# Two helices against a putative pre-16S rRNA nuclease

The target was a putative pre-16S rRNA nuclease from a Marinimicrobia bacterium, possibly a single domain of the full protein. Its binding site combined a largely hydrophobic stretch of loop and strand, nearby charged side chains, and more polar helical surfaces.

Target sequence: MKSQSSNLKRILALDYGQRKIGVAISDPLKIIAKPLMVIINSSYKNVLDEINKLIDEFQIETIVIGMPITLKNKYSKQTKIVIEFVKFLQKNLKINIETYDERLTSQMAQKILVSQGIKTGHNKQEIDKVSAAIFLQNFLDDSSK

The binder was a 63-residue minibinder that faced this site with two helices.

Starting sequence: PPNETAAERRERLRREGLNDLEILEAQFMRIVDENADRGGPSEREIRRFLRGKQRLEDFVAAQ

All structures and outcomes described here were predicted by computation, and none was measured in an experiment. Each design applied one or more replacements to the running best and was ranked against it, and replacements were carried forward only when the design ranked better.

## The hydrophobic loop and its charged neighbours

The first design combined Q27→F in binder helix 1 with G52→M and L56→H in helix 2, and it ranked worse. Binder L56 had rested against target L29 and I31, while Q27 and G52 had only grazed the site. The variant could not be placed reliably. Histidine may have suited the hydrophobic loop poorly, but either bulky newcomer could also have been responsible.

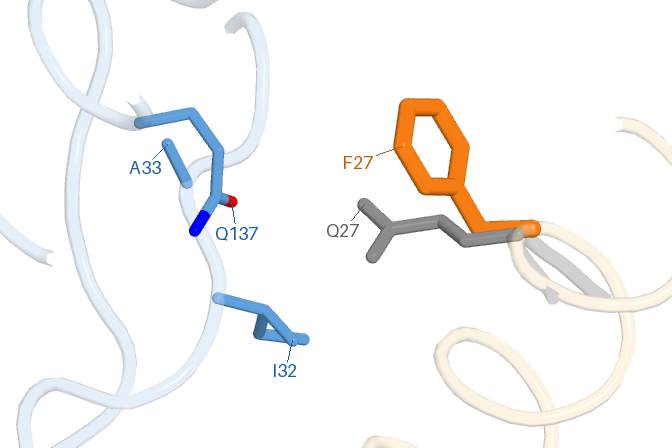
Binder Q27→F, laid onto the earlier pose, with the old side chain gray, the new one orange, and target I32, A33 and Q137 blue. The close-ups each come from a single predicted structure, whose polar contacts are dashed; the text follows the consensus of the predictions, so the two can differ.

With E16→Q alone, in helix 1, the modelled interface deteriorated. Binder E16 had formed a salt bridge with target R10, and without it the binder's position became uncertain. Glutamine is nearly the same size as glutamate but neutral, which suggested that the negative charge was what mattered.

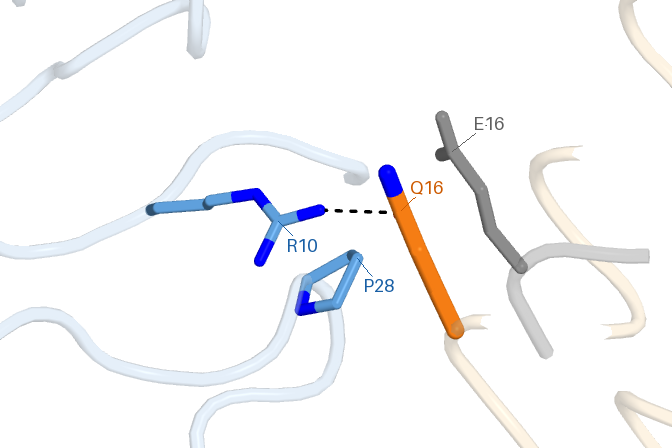
Binder E16→Q beside target R10 and P28.

Next came D20→T and Q27→L in helix 1 with Q54→E in helix 2, a design that ranked worse. Binder D20 had lain against target D27 and I32 and paired with K34, whereas Q27 had made little contact and Q54 had no steady partner. No dependable arrangement emerged, and the three effects could not be separated.

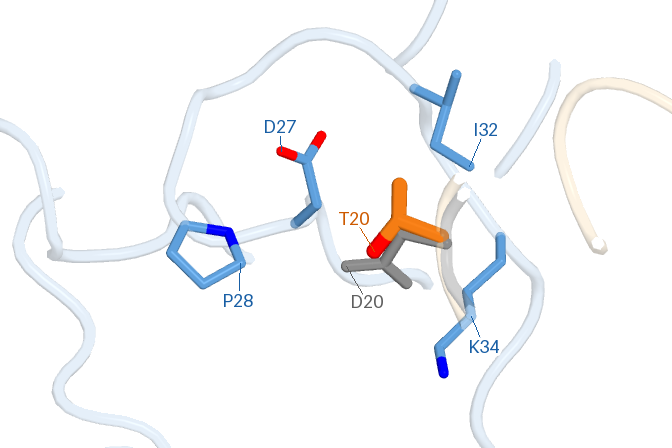
Binder D20→T with target D27, P28, I32 and K34.

The single replacement D20→N ranked better and became the running best. Aspartate had formed a salt bridge with target K34, but also sat near the negative charge of target D27. Asparagine kept the packing on I32 and hydrogen-bonded to K34. Relief from charge repulsion probably outweighed both the lost salt bridge and a lost contact between binder F59 and target L8.

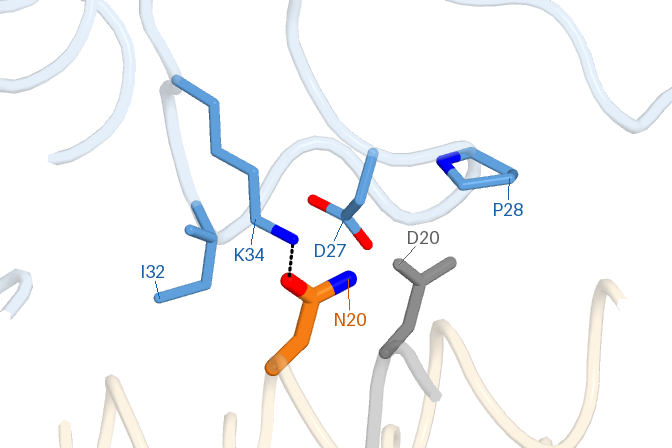
Binder D20→N among target D27, P28, I32 and K34.

In helix 2, R55→F ranked far worse. Binder R55 had done two jobs, lying along target L29 and I31 while hydrogen-bonding to the backbone of L29. Phenylalanine offers a hydrophobic surface, but its side chain cannot make that bond, which may explain why the variant had no convincing placement.

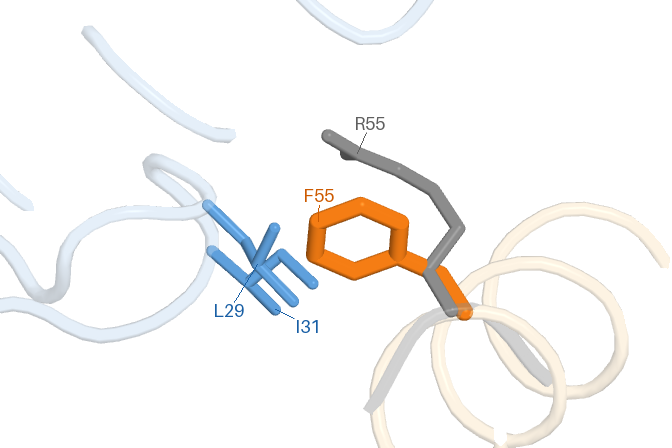
Binder R55→F, laid onto the earlier pose, with target L29 and I31.

## The edges facing the target's helices

Together, M29→Q and R30→A in helix 1 and E45→Q in helix 2 improved the modelled interface, and all three were carried forward. None of the old side chains had a steady target partner, and of the new ones only A30 brushed target K111. Elsewhere, binder E34 gained a salt bridge with K111, and F59 regained target L8. Removing a positive charge near K111 may have helped, although no design isolated that effect.

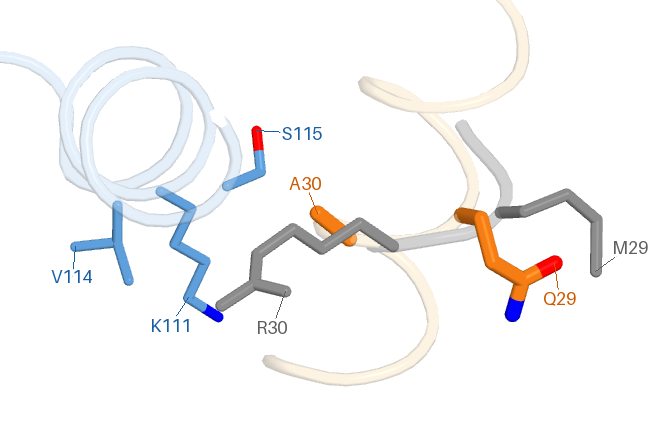
Binder R30→A and M29→Q with target K111, V114 and S115.

A design carrying L24→M in helix 1 with R44→H and R51→K in helix 2 ranked far worse. Methionine kept leucine's contact with target I32 and added I31. Both arginines had skimmed the target's C-terminal end, where H44 still made a faint contact and K51 made no lasting one. Binder N19 also lost a hydrogen bond to target K34. These modest changes did not readily explain so large a drop.

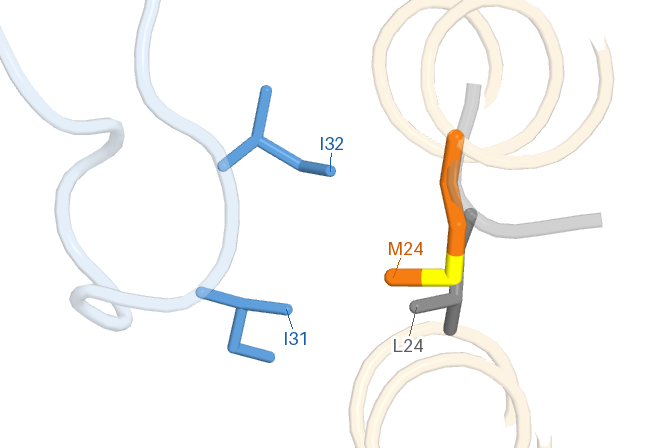
Binder L24→M next to target I31 and I32.

The modelled interface deteriorated with R48→N in helix 2. Arginine had packed against target D141 and formed a salt bridge with it, whereas the shorter, neutral asparagine scarcely reached D141 and S144. The bond from binder N19 to target K34 disappeared too. Both reach and positive charge seemed useful here.

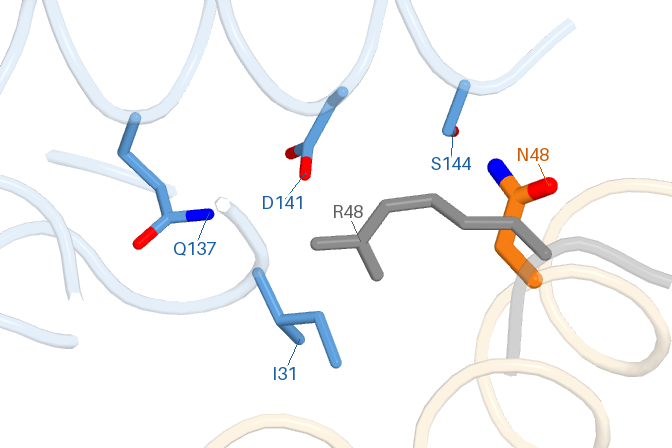
Binder R48→N with target I31, Q137, D141 and S144.

## Around target I31 and R10

G52→N, in helix 2, ranked better and joined the running best. Glycine, which has no side chain, had made only glancing contact with target I31, and asparagine settled against it. The likely benefit was filled space, since even a polar side chain can supply packing surface.

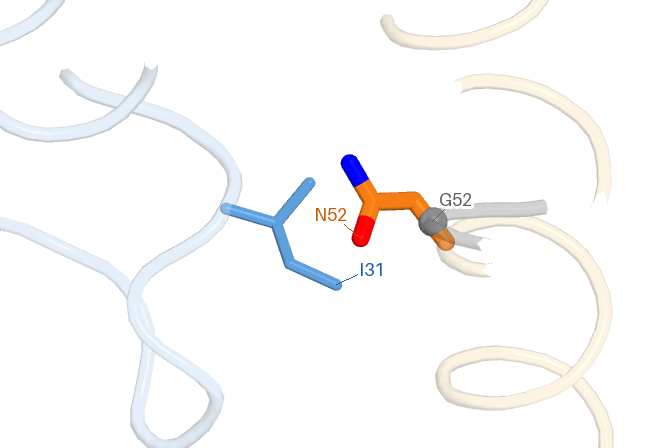
Binder G52→N beside target I31.

Back in helix 1, E16→R ranked far worse. The replacement put a positive side chain where glutamate had paired with the positive target R10, and the binder could no longer be positioned with confidence. An attraction had plausibly become a repulsion.

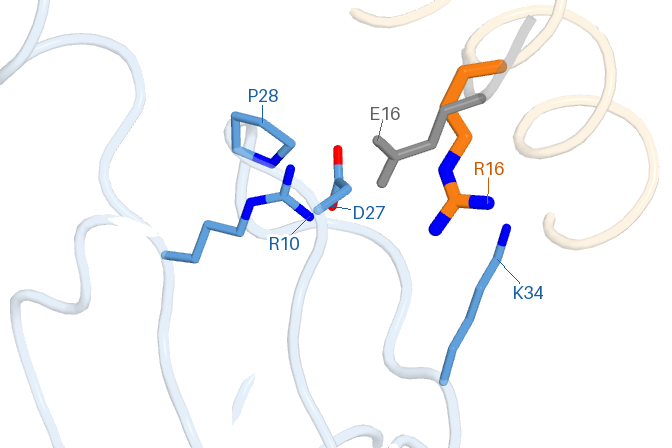
Binder E16→R with target R10, D27, P28 and K34.

Combining binder R10→T in helix 1 with R48→Y and N52→M in helix 2 made the modelled interface deteriorate sharply. The binder's own R10 had no regular partner, but R48 had leaned on target D141 and N52 on target I31. Changing two interface residues at once may have been costly, though the prediction was too uncertain to show new contacts or single out a cause.

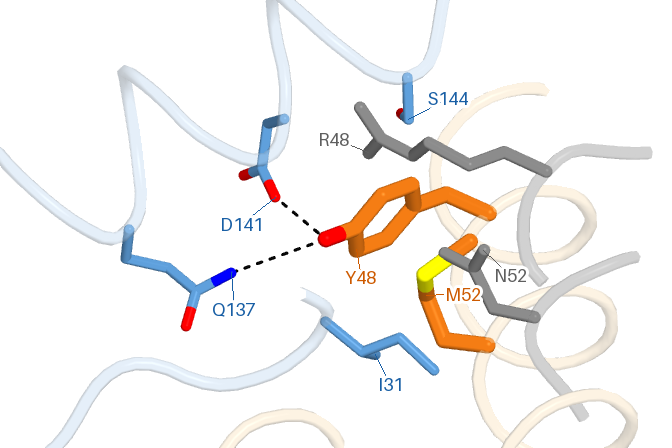
Binder R48→Y and N52→M with target I31, Q137, D141 and S144.

## Along helix 1 and across to the loop

With I23→S, in helix 1, the ranking stayed about the same, and the running best was retained. Isoleucine had packed against target I32 and Q116. Serine kept I32, gave up Q116 and added a hydrogen bond to target K34, so a polar contact may have compensated for the smaller hydrophobic surface.

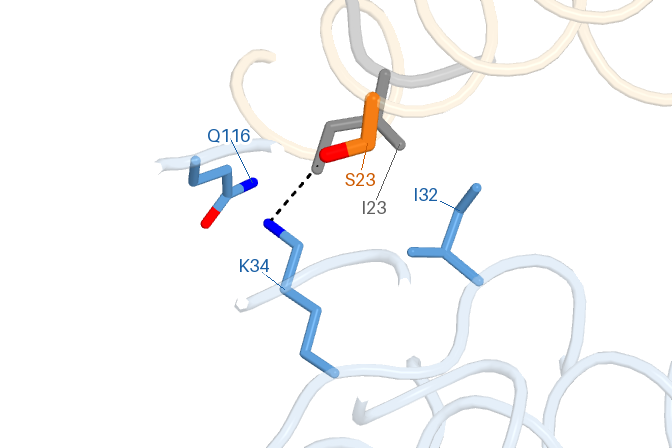
Binder I23→S with target I32, K34 and Q116.

Q27→M in helix 1, with N52→R and K53→R in helix 2, ranked about level and was not kept. In the running best, binder Q27 touched target I112 and hydrogen-bonded to Q137, and methionine traded that bond for packing on I32. Binder R52 held on to target I31 while adding a salt bridge with D141 and a hydrogen bond to the L140 backbone. Position 53 stayed out of steady contact. The added interactions brought no net gain, perhaps because the lost bond offset them.

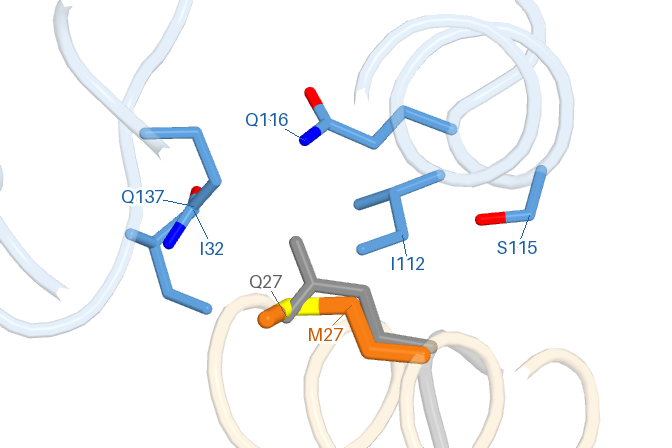
Binder Q27→M among target I32, I112, S115, Q116 and Q137.

The design with binder R10→N and E16→W in helix 1 and A62→S in helix 2 ranked far worse. Of the original residues, only E16 had a consistent partner, target R10. The variant gave no trustworthy pose. Losing the salt bridge was the likeliest cause, given the single replacements at position 16, although the other two changes may have contributed.

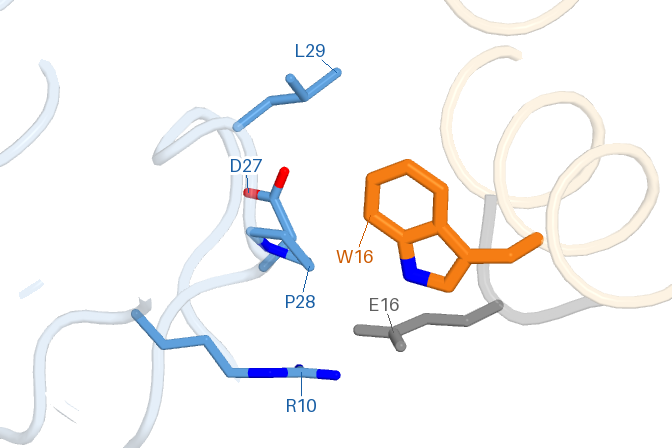
Binder E16→W with target R10, D27, P28 and L29.

A26→L, in helix 1, left the ranking essentially unchanged and was set aside. Alanine had just reached target S115, and leucine merely brushed S115 and Q116, while binder L24 lost its packing on target I32. Extra hydrophobic bulk apparently had little to offer this polar edge.

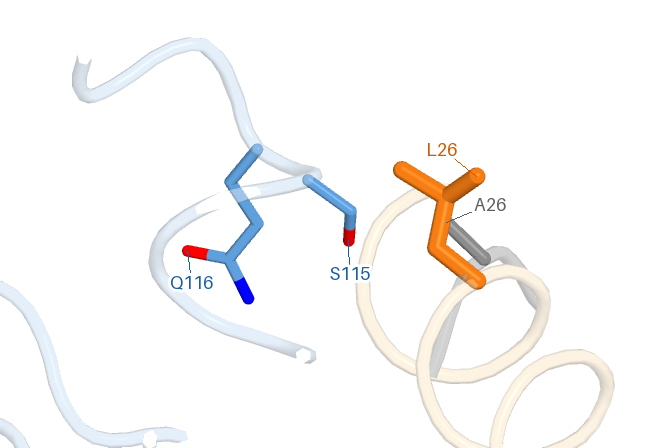
Binder A26→L near target S115 and Q116.

When I23→S in helix 1 was combined with N52→L and R55→Y in helix 2, the design ranked far worse. The old residues had covered target L29, I31, I32 and Q116, and the variant's placement was unresolved. Serine had been tolerated alone, so suspicion fell on helix 2. Losing the bond from binder R55 to the target L29 backbone would fit the R55→F result, but N52→L was never tested separately.

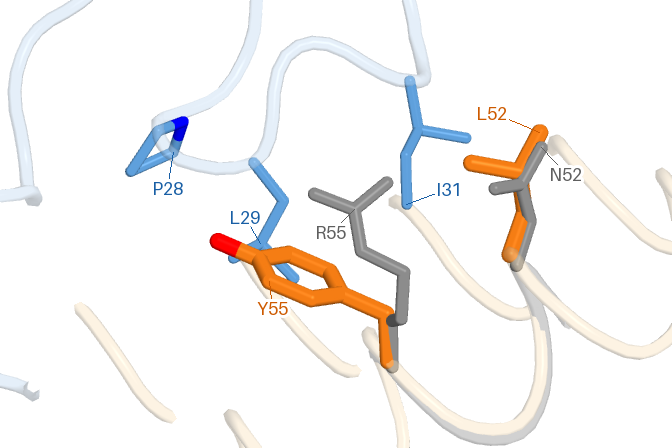
Binder R55→Y and N52→L, laid onto the earlier pose, with target P28, L29 and I31.

After E16→M in helix 1, the modelled interface deteriorated greatly. The salt bridge with target R10 vanished, methionine lay against target P28 and L29, and the binder shifted. Binder N20 now hydrogen-bonded to target D27 instead of K34, binder R48 gained a bond to target N138, and binder Q27 lost its bond to target Q137. The new contacts apparently could not replace the arrangement built around the charge pair.

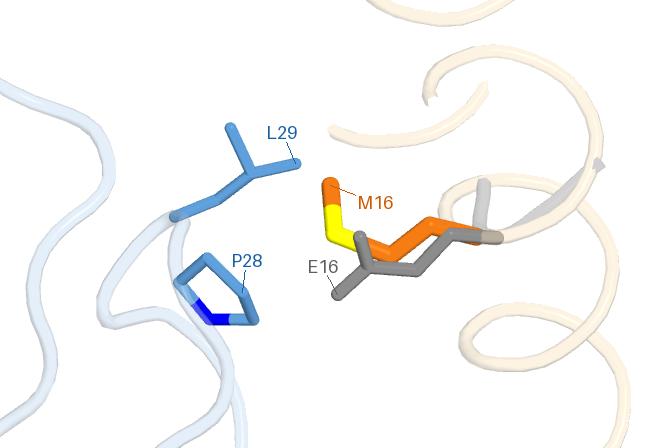
Binder E16→M with target P28 and L29, the old binder laid onto the new pose.

I23→L, in helix 1, ranked on a par with the running best, which stayed in place. Leucine preserved the packing on target I32 and Q116 and also reached K34. Together with the serine result, this suggested a position that accepted quite different side chains.

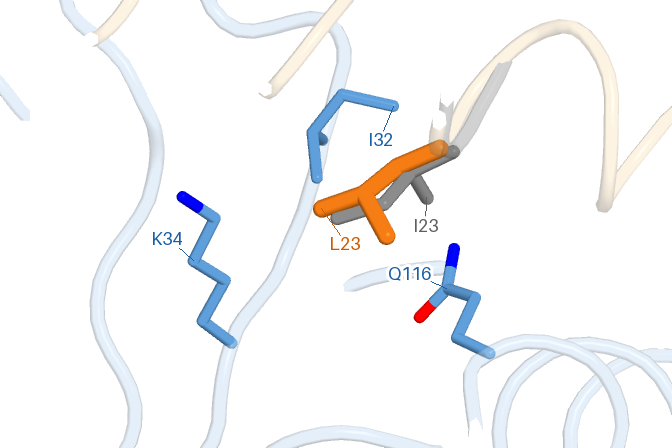
Binder I23→L beside target I32, K34 and Q116.

## The whole interface

The overall best design carried D20→N, M29→Q, R30→A, E45→Q and G52→N. It ranked far better than the start, and its interface was predicted with confidence.

Final sequence: PPNETAAERRERLRREGLNNLEILEAQFQAIVDENADRGGPSERQIRRFLRNKQRLEDFVAAQ

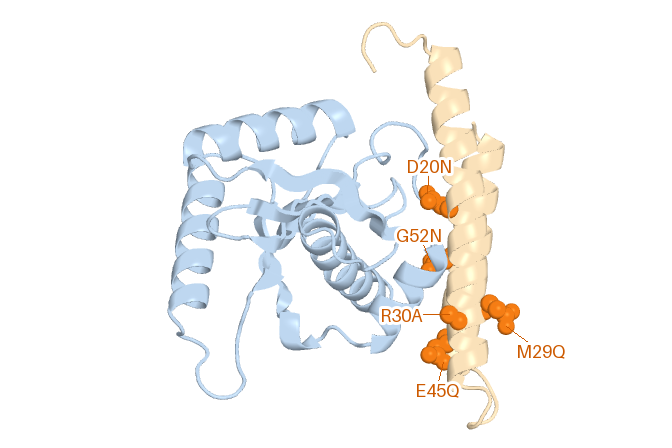
The final complex, with the target pale blue, the binder pale orange, and side chains that differ from the start as orange spheres.

On binder helix 1, the predictions favored a negative side chain at position 16, facing target R10, and a neutral asparagine at 20, able to bond to target K34 without repelling D27. Binder I23 and L24 covered target I32, with some freedom at 23. Polar contacts completed this side, pairing binder N19, Q27 and E34 with target K34, Q137 and K111, respectively.

On helix 2, they favored coverage of the target's hydrophobic loop. Binder L56 and F59 supplied hydrophobic packing, asparagine at 52 reached target I31 better than glycine, and R55 combined packing with a backbone hydrogen bond. A long, positive side chain at 48 suited target D141.

The changes to avoid, by these predictions, were removing the charge at binder position 16, putting an aromatic ring at 55, and shortening R48 to asparagine. Added bulk or extra contacts did not reliably help, and the designs that ranked better kept E16 and R55 while adjusting charge and packing elsewhere.